Scientist: The target is a phage tail assembly chaperone from Pseudomonas, possibly just one domain of it.

Target: MVARPSLNISLISALTVSTAEASARKAEAIERAWRSKMLESTQWLVIRDNEEMDMGEGTTLSAEQFKELLAYRQGLRDWPSTADFPNAEYRPVEPGWLEPVLQEHK

Starting nanobody: QVQLVESGGGLVRPGGSLRLSCAASGSISSFFLMGWYRQAPGKQRELVARIFSDGNTNYADSVKGRFTISRDNAKNAVYLQMNSLKPEDTAVYYCNAFYLYPVPKDYWGQGTQVTVSS

Folding the sequences together gives this model.
Amino acid sequence: MVARPSLNISLISALTVSTAEASARKAEAIERAWRSKMLESTQWLVIRDNEEMDMGEGTTLSAEQFKELLAYRQGLRDWPSTADFPNAEYRPVEPGWLEPVLQEHK
Amino acid sequence: QVQLVESGGGLVRPGGSLRLSCAASGSISSFFLMGWYRQAPGKQRELVARIFSDGNTNYADSVKGRFTISRDNAKNAVYLQMNSLKPEDTAVYYCNAFYLYPVPKDYWGQGTQVTVSS
């Protein structure tokens, strides 16, 4: 039977902290990448709404939906500065209508 | 809490002009979007003009070339210059400010009546 290695309590504490730090850095990178993707993938909606207003034929998004979009995009811009970053459970909440619209655009 | 108070409405003959003012109780530099809406009796409220924090503007087709929205951050005010007024412009005009912090929220004024009549 192989004897269990005797681990120093200070070494265990140091390993635990190093693992937690590595996990936090990975989570930060994932959340920054996700944020950037969402900002990029929603930009066309802002551009379209402005173009539709300039053309005078009405907009595809309602005024309320457009405001929800602006609020969501601002939440995305601010995400790395919030106290809950990088915990994905606390991402800015997207409007319920957004996902179907993005899928149809693909 | 932000309060918006409209003024400058009134009775005017067709072809006349009015300037609406919207005074805010707080700094307007933190709003991303401000605008003017109008509601005529029996109709839905409609967007007339909007102005973004960067100064970009949009207008409803029915008012393009006649109305101009502007903002003055130092005075915490938004304006609607209305020229070449028509009877169809008769409505209650509402100032709106879209605030993002701490929670996204619309702020609305009480409305000011504009009546265009011979």

Numbering runs sequentially along each chain, not by an antibody scheme. How does this design sit?

Colleague: It has no well-defined position on the target. All structures and binding effects here are computed predictions, not measurements. Each step is compared with the baseline, the best design so far.

Scientist: The first replacement is Phe98→Ala in the binder's CDR3, with no reliable contacts to go on. Is it beneficial?

Colleague: No, it is predicted to be detrimental. The pose remains uncertain, so contacts cannot explain why.

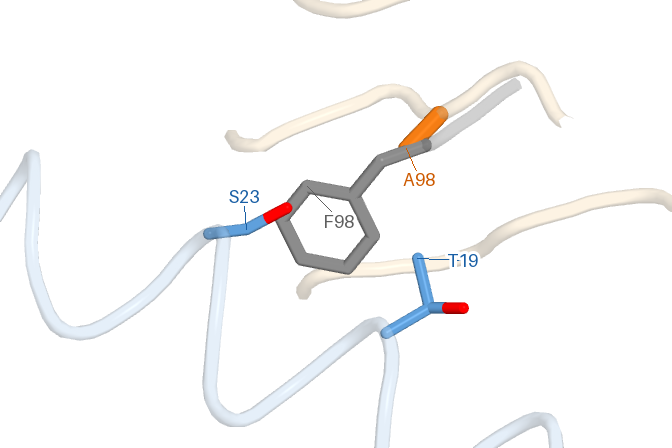
Phe98→Ala near target Thr19 and Ser23, with the old binder overlaid on the new pose, the old side chain gray, the new one orange and target residues blue. Dashes in these pictures mark polar contacts in a single prediction; a bond that most other predictions lack is treated as absent in the text.

Scientist: Phe32 in CDR1 also has no defined partner. Does the Phe32→Asp variant bind less well than the baseline?

Colleague: No, it is predicted to bind better, and becomes the baseline. The binder now settles into a pose, although Asp32 makes no consistent target contact, so the benefit may be indirect.

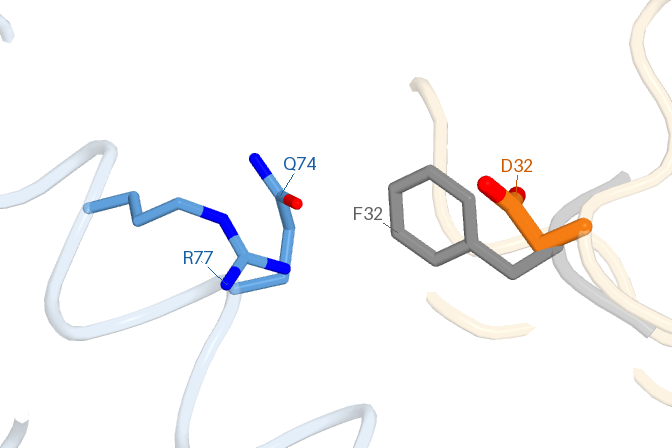
Phe32→Asp, with target Gln74 and Arg77.

Scientist: CDR3's Leu100 rests against target Leu70, Ala71 and Gln74. What does Leu100→Phe do?

Colleague: It greatly weakens predicted binding, and the pose becomes uncertain. A rigid ring may fit this helical surface less well than leucine does.

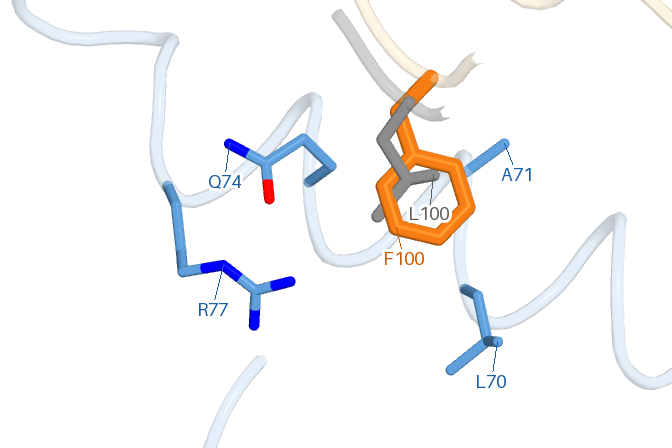
Leu100→Phe, with target Leu70, Ala71, Gln74 and Arg77.

Scientist: Pro104, also in CDR3, lies against target Ala71. Give me a call on Pro104→Val: keep, cut, or indifferent?

Colleague: Keep; predicted binding improves. Valine still meets Ala71, though binder Tyr37 loses a hydrogen bond to target Lys67. Perhaps releasing proline's backbone constraint helps the loop settle while retaining a nonpolar contact.

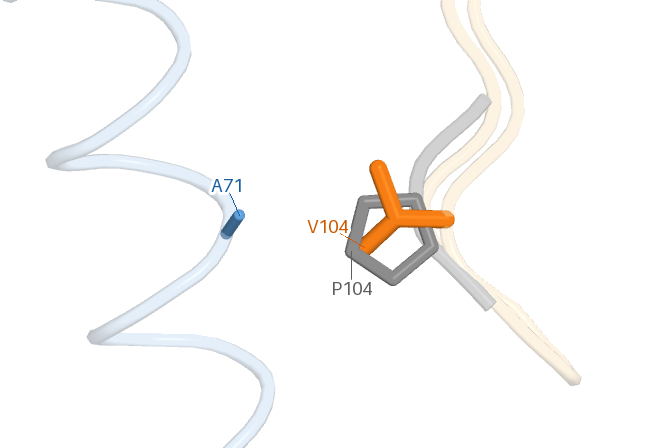
Pro104→Val, with target Ala71.

Scientist: Asn56 in CDR2 hydrogen-bonds to target Asn50. Is binding preserved, improved, or reduced following Asn56→Pro?

Colleague: Sharply reduced, in the prediction. Proline has no lasting contact there. It cannot supply that hydrogen bond and may also distort the loop.

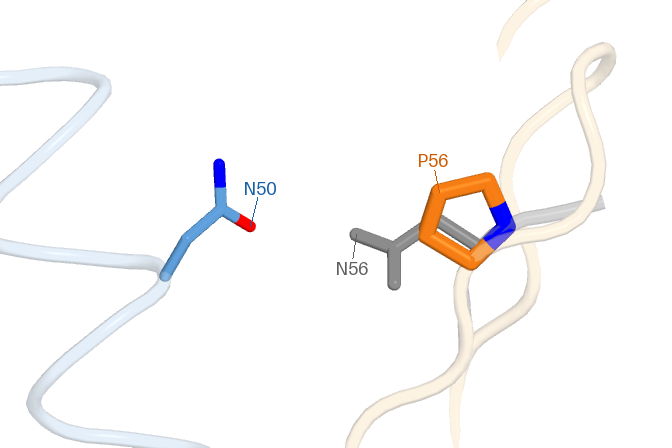
Asn56→Pro, with target Asn50.

Scientist: Next come Asn58→Gly in CDR2 and Tyr101→Ser in CDR3. Asn58 lies against target Met53 and hydrogen-bonds to Asp54, while Tyr101 grazes Gln74. Is the pair beneficial?

Colleague: Yes, the prediction improves, and both carry forward. Gly58 only brushes Met53 and Ser101 still grazes Gln74, but binder Arg50 gains a hydrogen bond to target Asn50. Smaller side chains may let the binder seat differently, though neither replacement can be credited alone.

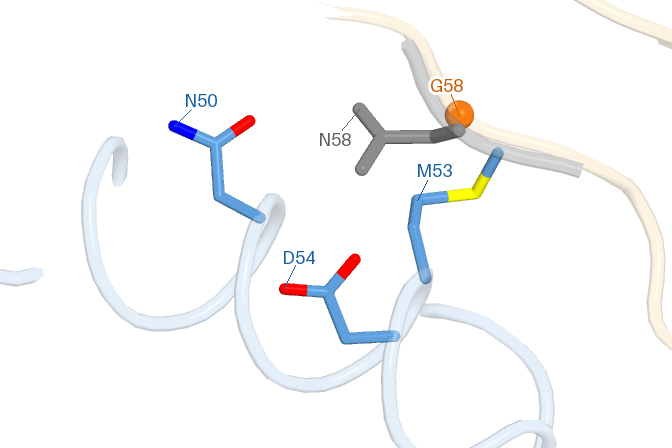
Asn58→Gly, with target Asn50, Met53 and Asp54.

Scientist: Now Tyr59→Phe with Leu100→Val. Tyr59 in CDR2 skims target Met53, and Leu100 covers Leu70, Ala71 and Gln74. Does this variant bind less well?

Colleague: Yes, less well by prediction. Both positions retain their partners, but binder Val104 loses Ala71. The shorter valine at 100 might shift CDR3, though the pairing leaves the cause open.

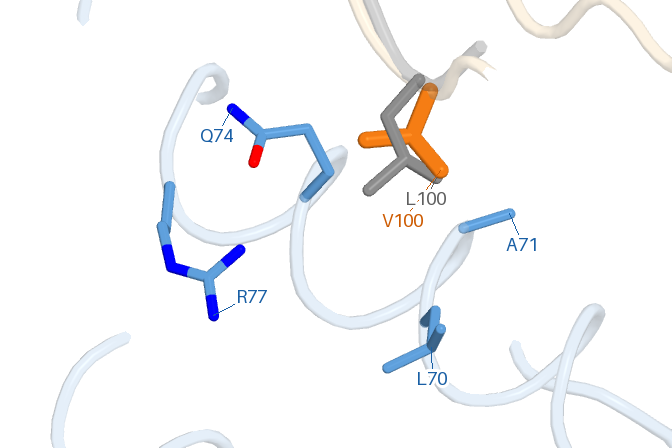
Leu100→Val, with target Leu70, Ala71, Gln74 and Arg77.

Scientist: CDR2's Phe52 sits against target Phe66. What does Phe52→Asn do?

Colleague: Nothing notable; predicted binding holds steady and the baseline stays. Asn52 finds no steady partner, but binder Leu33 now meets Phe66 and Leu70, which may compensate. Binder Lys64 also trades a hydrogen bond to Met53's backbone for contact with Met55.

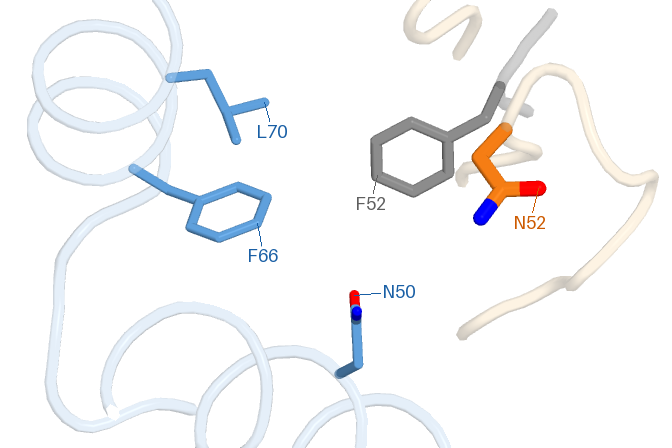
Phe52→Asn, with target Asn50, Phe66 and Leu70.

Scientist: Back to Leu100, on target Leu70, Ala71 and Gln74. Keep or cut Leu100→Pro, or is it indifferent?

Colleague: Cut; modelled binding worsens. Proline keeps Ala71 and Gln74 but misses Leu70, and Val104 loses Ala71. Binder Ser101 gains contact with Gln74 and a hydrogen bond to target Asp78, which apparently cannot make up for the lost nonpolar packing.

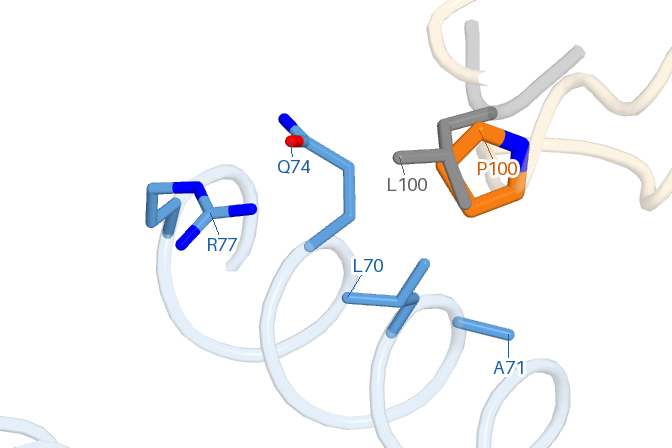
Leu100→Pro, with target Leu70, Ala71, Gln74 and Arg77.

Scientist: Arg50 in CDR2 forms a salt bridge with target Asp49, hydrogen-bonds to Asn50 and lies against Met53 and Phe66. Is binding preserved, improved, or reduced after Arg50→Gln?

Colleague: Predicted binding is greatly reduced, and no dependable pose remains. Glutamine can hydrogen-bond, but it probably lacks both the charge and the reach this site calls for.

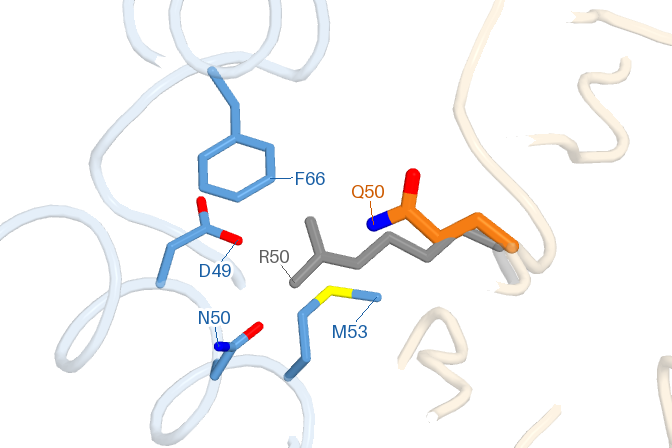
Arg50→Gln overlaid on the earlier pose, with target Asp49, Asn50, Met53 and Phe66.

Scientist: Take Tyr59→Phe together with Tyr99→Arg and Val103→Gly in CDR3. Tyr59 skims target Met53, and the other two have no regular partner. Is the set beneficial?

Colleague: Yes, it is predicted to help, and all three join the baseline. Phe59 still skims Met53, while Arg99 and Gly103 make no steady contact, so the contacts don't explain the gain. Phe59 is tolerated here, which casts more suspicion on Val100 in the earlier pair.

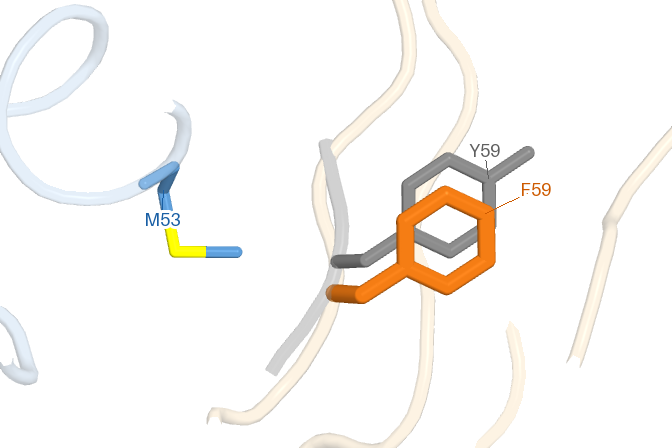
Tyr59→Phe, with target Met53.

Scientist: Now Arg50→His, Gly58→Trp and Leu100→Tyr. Arg50 engages target Asp49, Asn50, Met53 and Phe66; Gly58 brushes Met53; Leu100 covers Leu70, Ala71 and Gln74. Does this bind less well?

Colleague: Yes, far less well in the model, with no reliable pose. Histidine is shorter than arginine and mostly neutral, and the two large rings may crowd the interface. Any of them could be responsible.

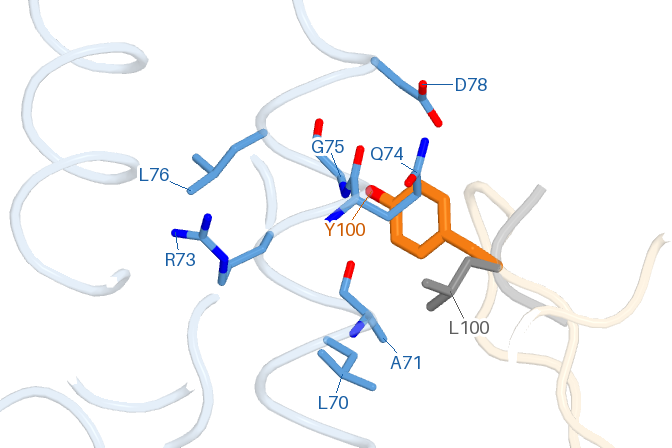
Leu100→Tyr overlaid on the earlier pose, with target Leu70, Ala71, Gln74 and neighboring residues.

Scientist: Asn56 by now has no steady partner, while Asn96 at the start of CDR3 hydrogen-bonds to target Lys67. What do Asn56→Asp and Asn96→Pro do together?

Colleague: They weaken predicted binding severely, leaving the pose unresolved. Proline would remove the bond to Lys67 and could disturb the base of the loop, though Asp56 may contribute too.

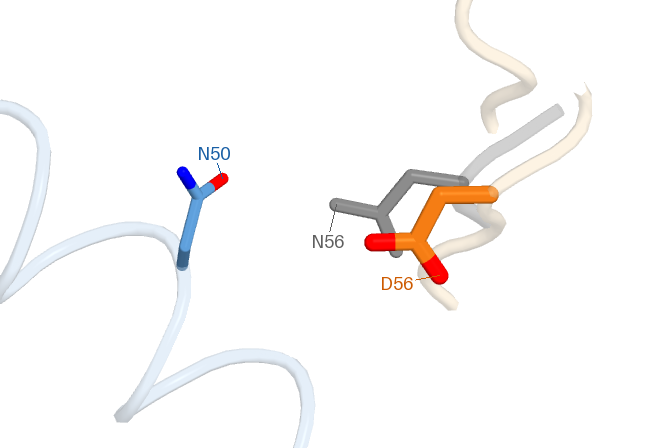
Asn56→Asp overlaid on the earlier pose, with target Asn50.

Scientist: What is your call on Phe52→Met, Phe98→Ile and Ser101→Trp? Phe52 touches target Phe66, Phe98 lies on Lys67 and Leu70, and Ser101 grazes Gln74.

Colleague: Cut; predicted binding is much worse. Met52 retains Phe66, and Trp101 both touches and hydrogen-bonds to Asp78, but Ile98 keeps only Lys67. Losing Leu70 is a plausible cause, though this step doesn't isolate it.

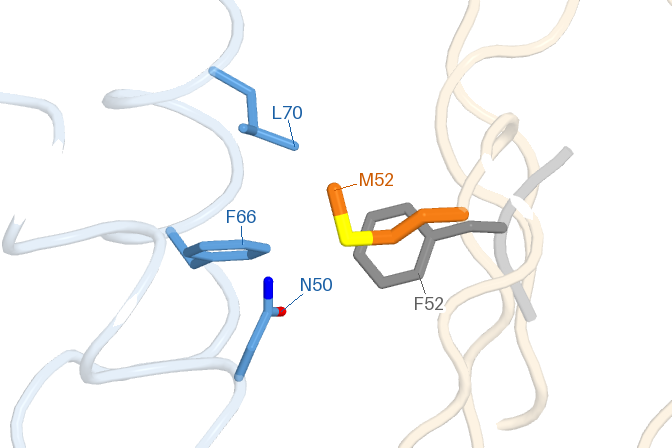
Phe52→Met, with target Asn50, Phe66 and Leu70.

Scientist: Leu100→Phe comes up again on the newer baseline, where leucine still meets target Leu70, Ala71 and Gln74. Is binding preserved, improved, or reduced?

Colleague: Heavily reduced, the prediction says. This time phenylalanine reaches all three residues, but Val104 loses Ala71, as it did with valine and proline at 100. Leucine's shape may be what lets both positions pack at once.

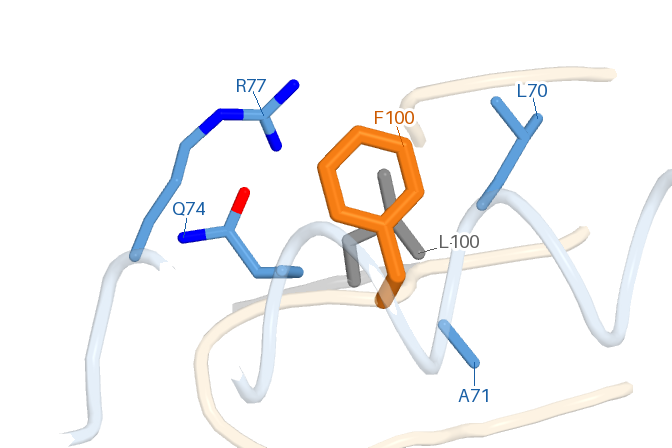
Leu100→Phe, with target Leu70, Ala71, Gln74 and Arg77.

Scientist: Can Asn56→Asp with Phe98→Met be regarded as beneficial? Asn56 has no steady contact, and Phe98 lies on target Lys67 and Leu70.

Colleague: No, the pair is predicted to be detrimental. Asp56 sits near target Asp54, like charge against like. Met98 keeps Lys67 but swaps Leu70 for Ala71, and Leu100 loses Ala71. Repulsion, rearranged packing or both could be the cost.

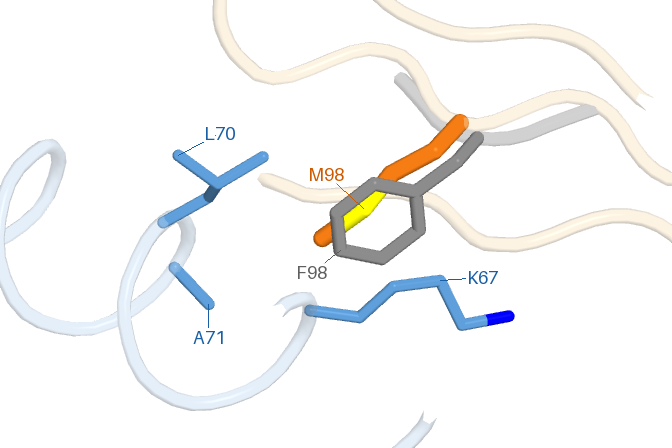
Phe98→Met, with target Lys67, Leu70 and Ala71.

Scientist: Arg50 still engages target Asp49, Asn50, Met53 and Phe66. Does the Arg50→Ile variant bind less well?

Colleague: Yes, it is expected to bind far less well, and the pose is no longer defined. Isoleucine offers nonpolar surface but no salt bridge or side-chain hydrogen bond. Together with glutamine's result, that suggests the site needs a long, positively charged side chain.

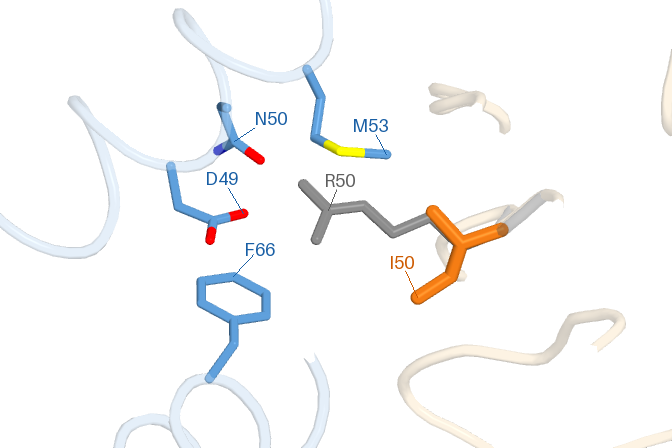
Arg50→Ile overlaid on the earlier pose, with target Asp49, Asn50, Met53 and Phe66.

Scientist: Which design comes out best overall?

Colleague: The one carrying Phe32→Asp, Asn58→Gly, Tyr59→Phe, Tyr99→Arg, Tyr101→Ser, Val103→Gly and Pro104→Val. It is predicted to bind far better than the start, with a confidently modelled interface.

Final design: QVQLVESGGGLVRPGGSLRLSCAASGSISSFDLMGWYRQAPGKQRELVARIFSDGNTGFADSVKGRFTISRDNAKNAVYLQMNSLKPEDTAVYYCNAFRLSPGVKDYWGQGTQVTVSS

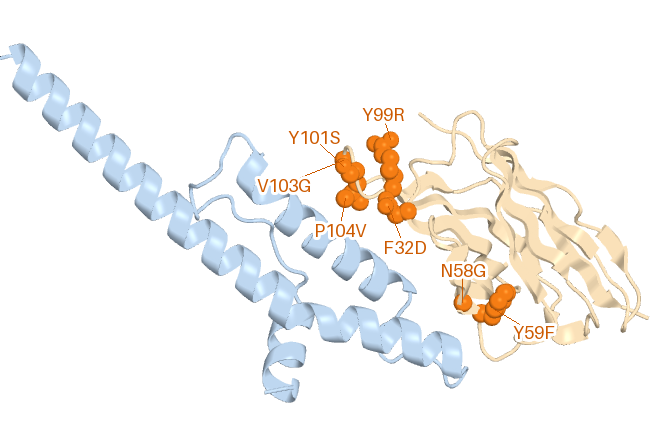
The final complex, with the target pale blue, the binder pale orange and side chains that differ from the start as orange spheres.

Scientist: So what does this target want from a binder?

Colleague: The predictions favor two main contact regions on a largely helical surface. One takes arginine at binder position 50, pairing with target Asp49 and Asn50 while lying across Met53 and Phe66. Binder Phe52 also covers Phe66, but seems more replaceable. The other takes nonpolar CDR3 side chains: phenylalanine at 98 on Lys67 and Leu70, leucine at 100 on Leu70, Ala71 and Gln74, and valine at 104 on Ala71.

Around these, binder Asn96 hydrogen-bonds to target Lys67, and binder Asp106 forms a salt bridge with it despite lying near target Glu64. In the framework, Tyr37 and Leu47 meet target Ala63, Asp61 meets Gly56, and Lys64 hydrogen-bonds to the backbone of Met53 and Asp54.

The predictions also favor small residues at 58 and 101, and the changes at 32, 59, 99 and 103, though these make little direct contact and most came in groups. They argue against replacing Arg50, Phe98 or Leu100 and against proline at 56. More tentatively, they discourage proline at 96 and a negative charge at 56, beside target Asp54.